Antibody Fv designs against a putative transcriptional regulator

The target is a putative transcriptional regulator from Alphaproteobacteria.

Target sequence: MSTLGKRLIQAAEEARTIARGEADPSTYKVHVPAEIDVKAIRQRQKMTQAEFSARYGFPLGTLRDWEQGKGKPDTSARVLLLVIAKEPQAVERALKAA

Starting Fv, numbered sequentially along each chain: VH: EVQLVQSGAEVKKPGASVKVSCKASGYTFTGYNMHWVRQAPGQGLEWIGGIILFDGEAFYRRKFQGRVTMTADTSTSTVYMELSSLRSEDTAVYYCARPNDDSDTAFGYWGQGTLVTVSS VL: DVQVTQSPSSLSASVGDRVTITCRSSQSVQISNGVNLLSWYLHKPGKAPQLLIYEASNRASGVPDRFSGSGSGTDFTLTISSLQPEDFATYYCQQYLDGDWTFGQGTKVEIK

Folding the sequences together gives this model.
Amino acid sequence: MSTLGKRLIQAAEEARTIARGEADPSTYKVHVPAEIDVKAIRQRQKMTQAEFSARYGFPLGTLRDWEQGKGKPDTSARVLLLVIAKEPQAVERALKAA
Amino acid sequence: EVQLVQSGAEVKKPGASVKVSCKASGYTFTGYNMHWVRQAPGQGLEWIGGIILFDGEAFYRRKFQGRVTMTADTSTSTVYMELSSLRSEDTAVYYCARPNDDSDTAFGYWGQGTLVTVSS
Amino acid sequence: DVQVTQSPSSLSASVGDRVTITCRSSQSVQISNGVNLLSWYLHKPGKAPQLLIYEASNRASGVPDRFSGSGSGTDFTLTISSLQPEDFATYYCQQYLDGDWTFGQGTKVEIK
Repeated sequence: MSTLGKRLIQAAEEARTIARGEADPSTYKVHVPAEIDVKAIRQRQKMTQAEFSARYGFPLGTLRDWEQGKGKPDTSARVLLLVIAKEPQAVERALKAA
Repeated sequence: EVQLVQSGAEVKKPGASVKVSCKASGYTFTGYNMHWVRQAPGQGLEWIGGIILFDGEAFYRRKFQGRVTMTADTSTSTVYMELSSLRSEDTAVYYCARPNDDSDTAFGYWGQGTLVTVSS
Repeated sequence: DVQVTQSPSSLSASVGDRVTITCRSSQSVQISNGVNLLSWYLHKPGKAPQLLIYEASNRASGVPDRFSGSGSGTDFTLTISSLQPEDFATYYCQQYLDGDWTFGQGTKVEIK
């Protein structure tokens, strides 16, 4: 089954533990970079901008703006971009199953 | 200003190899792929392949697989295309081409072209 | 393999004429989000090709508004609304499909 789905559940469980104040502070450090090289992530996937937009649902104009520095992905988009960079096969399987 | 400057014309015999260079300036070299397109006399444009300059991985049209090698030197911002086992039908003007700023399926910037003549 | 065919192969026209060139692909170049991966170029002897239109209908930077592109799927048109002296050239369409860039055979626009 989807590795992406397992990771999303795990991230949600970690967030709940932090919200309830149950987690040891040393164990819930979130590592989402404030800056992400969107072009590099896409190019590593061997995709054109149009293909990447179609595959992952980012509006094409928004993707182009990010790569040109005319805007920055928000935290949710950065998390998705990191998952795409680290686990592209899992994302692909999850999107095909939808 | 984006500029792509290619090496000079070459005359080769059948069976030899040719290596054409394309020096890029005016933009972040590793931020865009580089492609090669040729035009034989009296013919249209033909895409040969490209190279992903972020990691140096090349990709080729099937027709050229095994005869073409594309490489890059990031320290000089230069891309190379080498074509081996040359035949007379390889006589053409060879262009390097960079994707358009707004669409990477279109070629927005082109080198001046390099004539390669293959004759006995 | 995918084929791209332009029509006509050549035409003669006068300054001020409206010129229409068509491009037909054997397979749709429209991707799932509606974008058509079809481009148009102008090419003069001794010069590098020049991008005119990308994604079927978008003019490239610096291209005059007399150039326009239309169409979707398999059938595309480049229109020059009022031909100028600098527009006598050969025009190419170019598609992208599944990792391959394919050009049409070209349409030569000559002065009458």

Every structure and outcome here is a computed prediction, not a laboratory measurement.

1. What does heavy-chain T30V/Y32H/I52V do to the starting design, the first parent? T30 and Y32 graze target Q43, Y32 also brushes target K39, and I52 rests against target K46.

Prediction: The design scores below the parent, which stays. It cannot be placed reliably on the target, so no contacts show which swap is responsible.

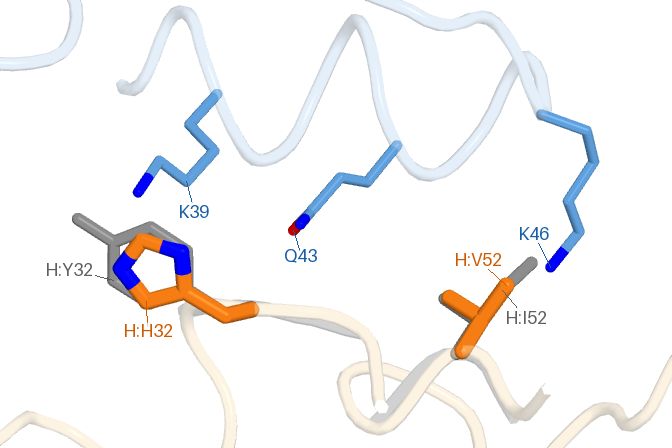
Heavy-chain I52V and Y32H near target K39, Q43 and K46, with old side chains gray, new ones orange and target residues blue. Each close-up shows one of several predicted models, with close polar atoms joined by dashes; the description keeps to bonds found in a majority of the models.

2. How does light-chain S32I/E55V fare? S32 lightly touches target A54, and E55 forms a salt bridge with target R64.

Prediction: It comes out far behind and is dropped. Its binding geometry is uncertain, but valine cannot pair with arginine's charge, which may matter in the starting pose.

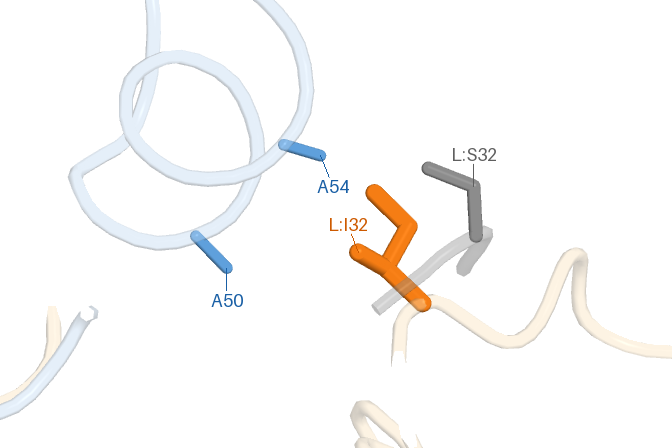
Light-chain S32I, overlaid on the parent's pose, with target A50 and A54.

3. What follows from heavy-chain D101Y/D104Q? D101 hydrogen-bonds through its backbone to target Q68. D104 pairs with target R42, lies against target T48 and Q49, and hydrogen-bonds to the latter's backbone.

Prediction: The swaps are predicted to weaken binding greatly, and the parent stands. No dependable pose emerges. Losing the negative charge facing target R42 is a plausible cause, though the bulky tyrosine may contribute.

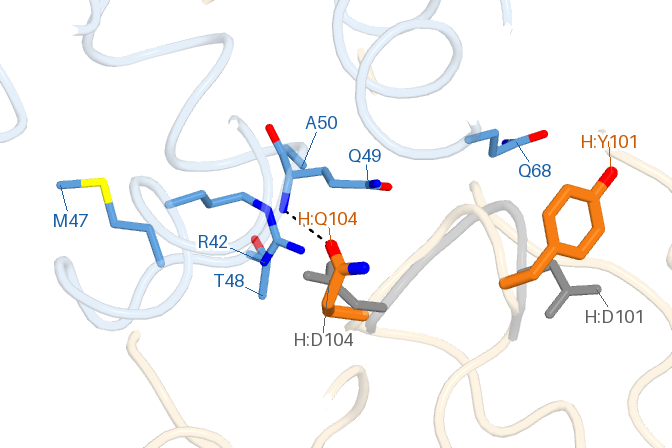
Heavy-chain D101Y/D104Q with target R42, T48, Q49 and Q68.

4. What happens with heavy-chain S103G and light-chain D98S? S103 skims target Q49 and R64, while D98 has no steady partner on the target.

Prediction: This design scores above the parent and replaces it. Heavy-chain G103 makes a backbone-to-backbone hydrogen bond with target Q49, and light-chain S98 bonds to target E51 through both backbone and side chain. The pose shifts: heavy-chain I52 and D55 move from target K46 to R44, and heavy-chain E57 loses its salt bridge to K46 as heavy-chain F59 settles against that lysine. Glycine may let the loop approach more closely, while serine may relieve repulsion from target E51. Neither swap can be credited alone.

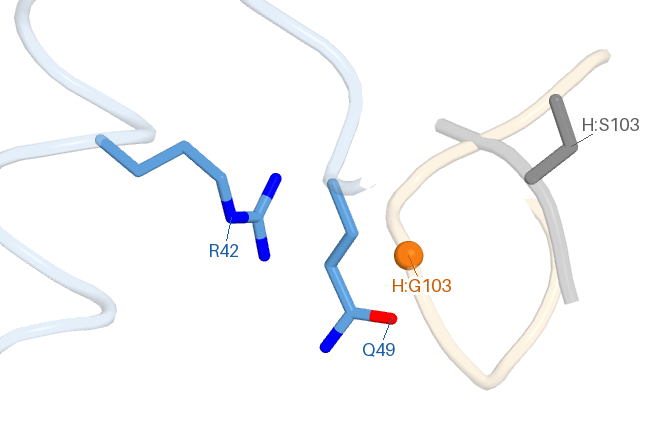
Heavy-chain S103G with target R42 and Q49, the earlier binder overlaid on the new pose.

5. Where do heavy-chain F59Q and light-chain Y96T/S98Q lead? F59 leans on target K46, Y96 sits against target T48, and S98 hydrogen-bonds to target E51.

Prediction: The design scores far below the parent and is set aside. Its placement is unresolved, but removing two aromatic rings probably costs packing, and glutamine may be too long to bond as serine does.

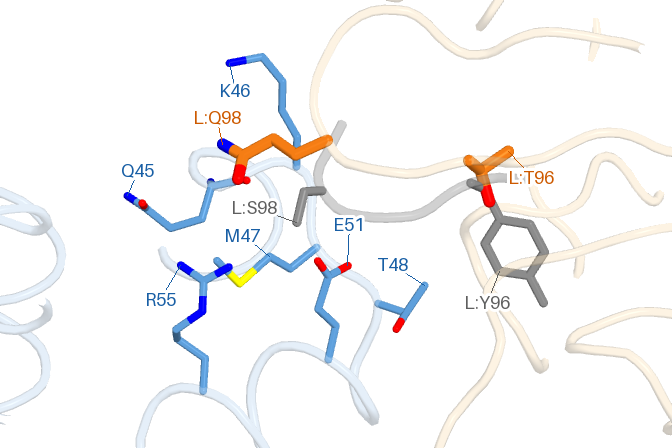
Light-chain Y96T/S98Q, overlaid on the parent's pose, near target K46, T48 and E51.

6. What is the effect of heavy-chain D55N/G103S? D55 has a salt bridge to target R44, and G103 bonds backbone to backbone with target Q49.

Prediction: The pair comes out far behind, so the parent is kept. With no trustworthy pose the cause is uncertain. Restoring serine may hinder the loop's close approach, and the lost charge could also play a part.

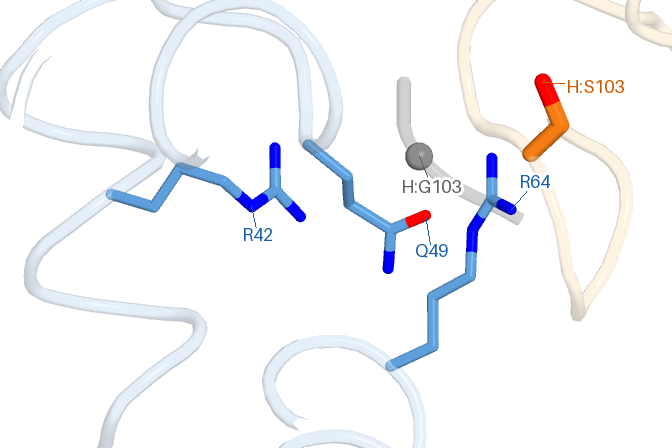
Heavy-chain G103S with target R42, Q49 and R64.

7. How do heavy-chain N33M and light-chain E55D compare with the parent? N33 just reaches target Q43, and E55 now only grazes target A50.

Prediction: Together they are predicted to strengthen binding, and both are carried forward. M33 packs against target Q43, while light-chain D55 makes no lasting contact. Methionine's long, flexible side chain seems the likelier contributor, although the swaps are not tested separately.

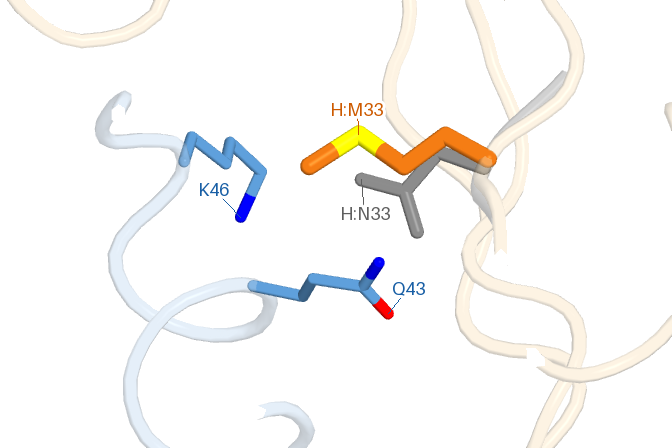
Heavy-chain N33M beside target Q43 and K46.

8. What comes of heavy-chain I52Q with light-chain L97K? I52 rests on target Q43, and L97 has only a glancing contact with target E51.

Prediction: The design scores far below the parent, and neither swap is kept. Q52 hydrogen-bonds to the backbone of target R44, while K97 merely brushes target E51 despite their opposite charges. The new bond may not repay the loss of isoleucine's nonpolar packing.

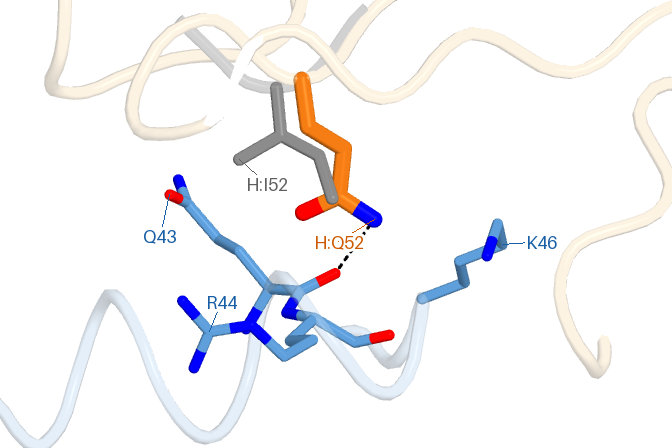
Heavy-chain I52Q with target Q43, R44 and K46.

9. How does heavy-chain F54E/F59Y turn out? F54 lies against target A40 and R44, and F59 against target K46.

Prediction: It comes out behind, leaving the parent in place. Y59 preserves the lysine contact, but E54 sits near target D37, and heavy-chain M33 loses its packing against target Q43. Repulsion between the two acids is a likely explanation.

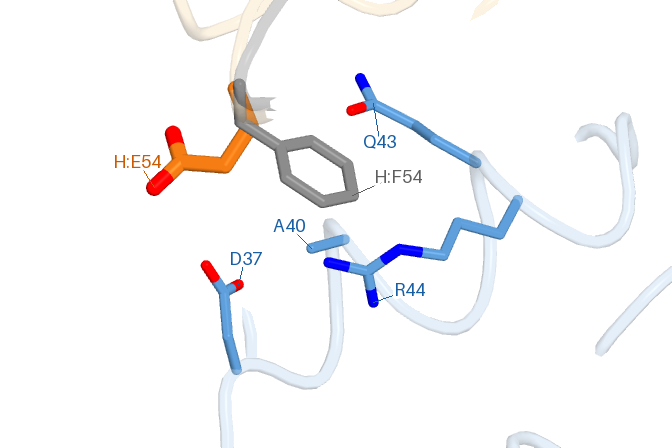
Heavy-chain F54E with target D37, A40, Q43 and R44.

10. What about heavy-chain F54K/D55N with light-chain I31L? F54 contacts target A40 and R44, D55 pairs with that arginine, and I31 lies across target A50, E51 and A54.

Prediction: This design comes out ahead and becomes the parent. K54 packs against target D37 and forms a salt bridge with it, N55 only skims target R44, and L31 keeps isoleucine's partners. The backbones of heavy-chain D102 and G103 gain hydrogen bonds to target R42, while light-chain N33 loses its packing against target A54. Set beside the glutamate in design 9, this suggests that positive charge suits heavy-chain position 54, though neither design isolates that swap.

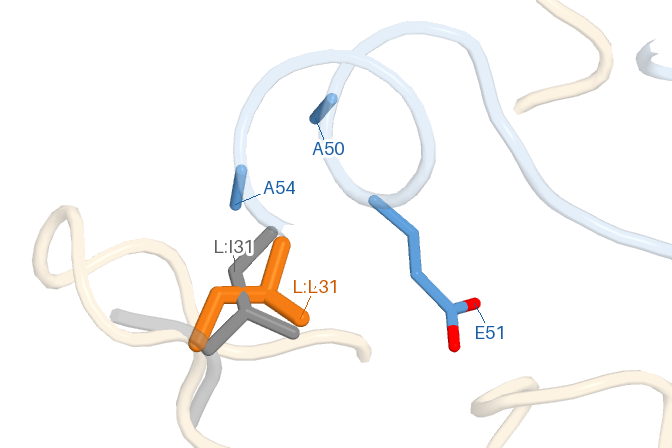
Light-chain I31L with target A50, E51 and A54.

11. What do heavy-chain G103K and light-chain L97N bring? The G103 backbone hydrogen-bonds to target R42 and Q49, and L97 now sits against target E51.

Prediction: They are predicted to weaken binding sharply and are discarded. The complex cannot be modelled with confidence. Lysine may crowd the loop and repel target R42, while asparagine may give up leucine's packing.

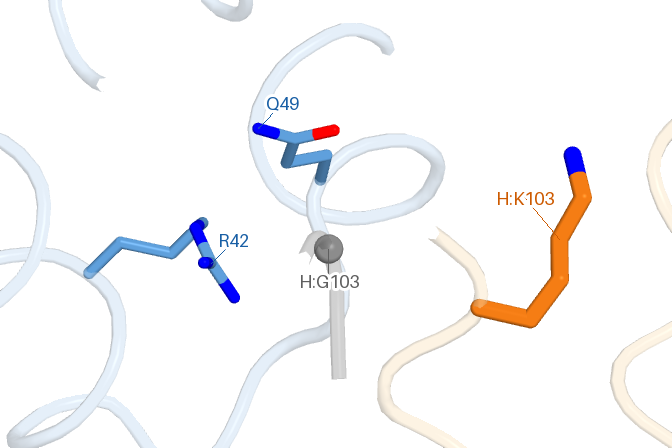
Heavy-chain G103K, overlaid on the parent's pose, with target R42 and Q49.

12. How does heavy-chain G31D/G103S perform alongside light-chain S98K? The backbone of G31 bonds to target K39 and that of G103 to target R42 and Q49, while S98 bonds to target E51.

Prediction: The parent stays, as this design scores far below it. The D31 backbone bonds to target K39 and Q43, S103 trades glycine's bonds for one to target R64, and K98 hardly reaches target E51. The hydrogen bonds lost in the two CDR3 loops probably outweigh those gained.

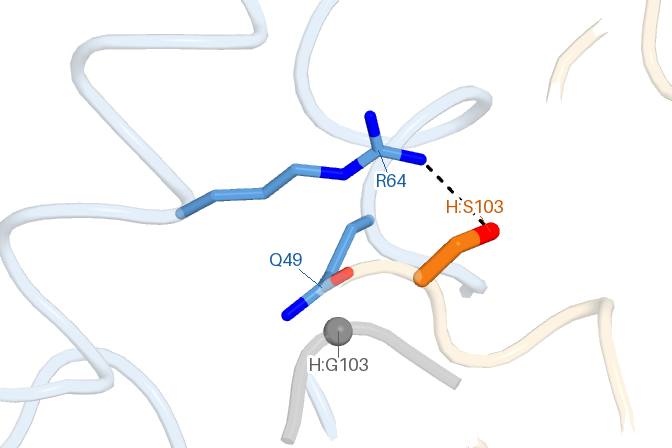
Heavy-chain G103S with target Q49 and R64, the earlier binder overlaid on the new pose.

13. What results from heavy-chain G31W with light-chain L97N? G31 meets target K39 through a backbone hydrogen bond, and L97 leans on target E51.

Prediction: The design comes out far behind and is not kept. Its pose is unreliable. Tryptophan may be too large here, but L97N, shared with design 11, could equally be responsible.

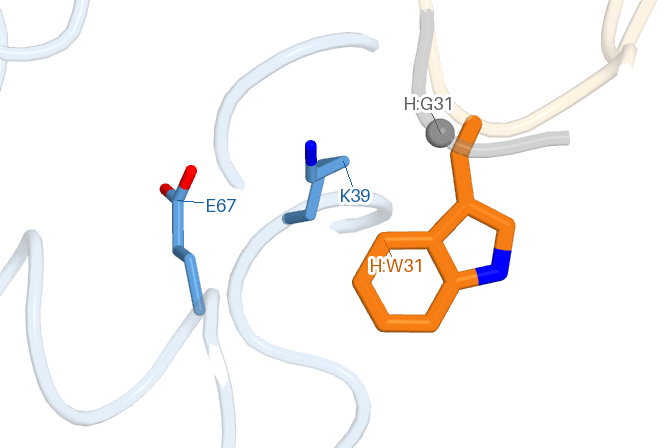
Heavy-chain G31W with target K39 and E67.

14. Where does heavy-chain G103I with light-chain L97I/S98D land? G103 bonds to target R42 and Q49, while L97 packs against target E51 and S98 hydrogen-bonds to it.

Prediction: It scores far below the parent, which is retained. There is no credible pose to inspect. Branched isoleucine may not adopt glycine's backbone shape, and D98 would put an acid beside target E51.

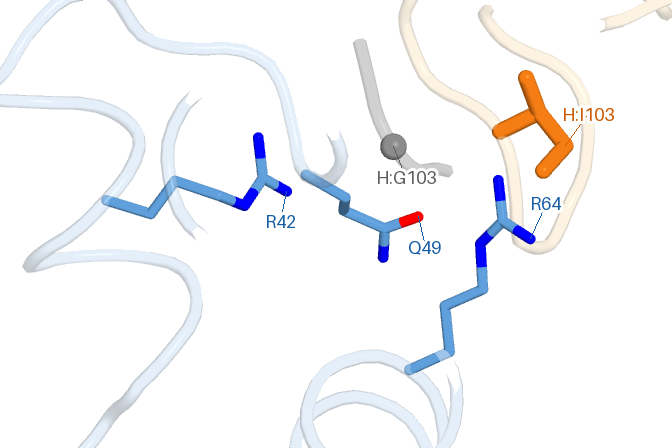
Heavy-chain G103I with target R42, Q49 and R64.

15. What do heavy-chain I52Y/D104Q and light-chain S98I do? I52 rests against target Q43 and R44, D104 pairs with target R42 and hydrogen-bonds to target Q43, and S98 bonds to target E51.

Prediction: These swaps are predicted to weaken binding greatly and are dropped. The new contacts are unknown. Glutamine removes a charge, as in design 3, isoleucine removes a hydroxyl, and tyrosine adds bulk, so any of them may contribute.

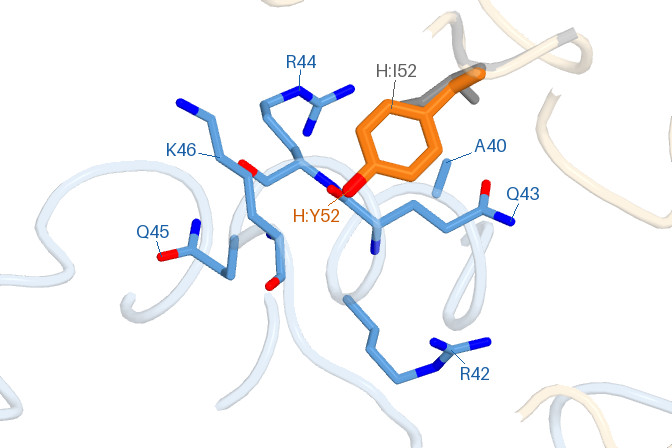
Heavy-chain I52Y, overlaid on the parent's pose, near target Q43, R44 and K46.

The best overall is design 10, which carries heavy-chain N33M/F54K/D55N/S103G and light-chain I31L/E55D/D98S. It scores far above the start, and its predicted interface is moderately confident.

Final sequence: VH: EVQLVQSGAEVKKPGASVKVSCKASGYTFTGYMMHWVRQAPGQGLEWIGGIILKNGEAFYRRKFQGRVTMTADTSTSTVYMELSSLRSEDTAVYYCARPNDDGDTAFGYWGQGTLVTVSS VL: DVQVTQSPSSLSASVGDRVTITCRSSQSVQLSNGVNLLSWYLHKPGKAPQLLIYDASNRASGVPDRFSGSGSGTDFTLTISSLQPEDFATYYCQQYLSGDWTFGQGTKVEIK

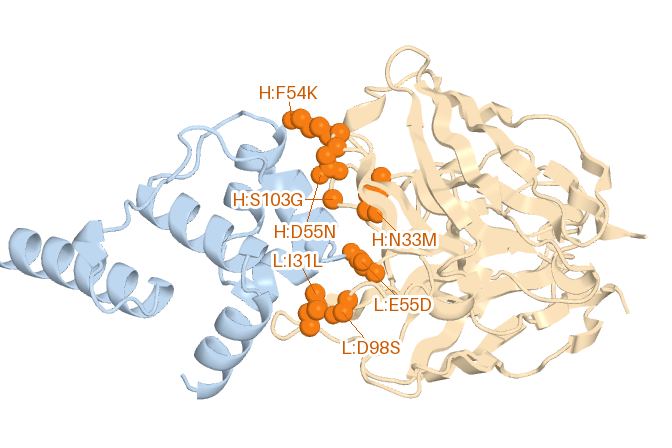
The whole final complex, with the target pale blue, the binder pale orange and side chains that differ from the start as orange spheres.

What does this target want from a binder? The predictions favor a heavy-chain CDR3 that brings its backbone close to target R42 and Q49, with glycine at 103 flanked by acids: D102 for target R64 and D104 for target R42. Elsewhere on the heavy chain, they favor nonpolar M33 and I52 against target Q43, a positive side chain at 54 for target D37, an acid at 57 for target R44, and an aromatic ring at 59 against target K46. On the light chain, they favor small, polar S98 bonding to target E51, leucines at 31, 37 and 97 around that glutamate, and Y96 against target T48. The best model also holds target K46 with light-chain G99 and W101, and target K39 with the backbone of heavy-chain G31.

The predictions argue against any side chain at heavy-chain 103, an acid at heavy-chain 54, neutralizing heavy-chain D104, replacing heavy-chain I52 or light-chain L97, and a charged or bulky residue at light-chain 98. Because every design combines swaps, each of these preferences remains an inference.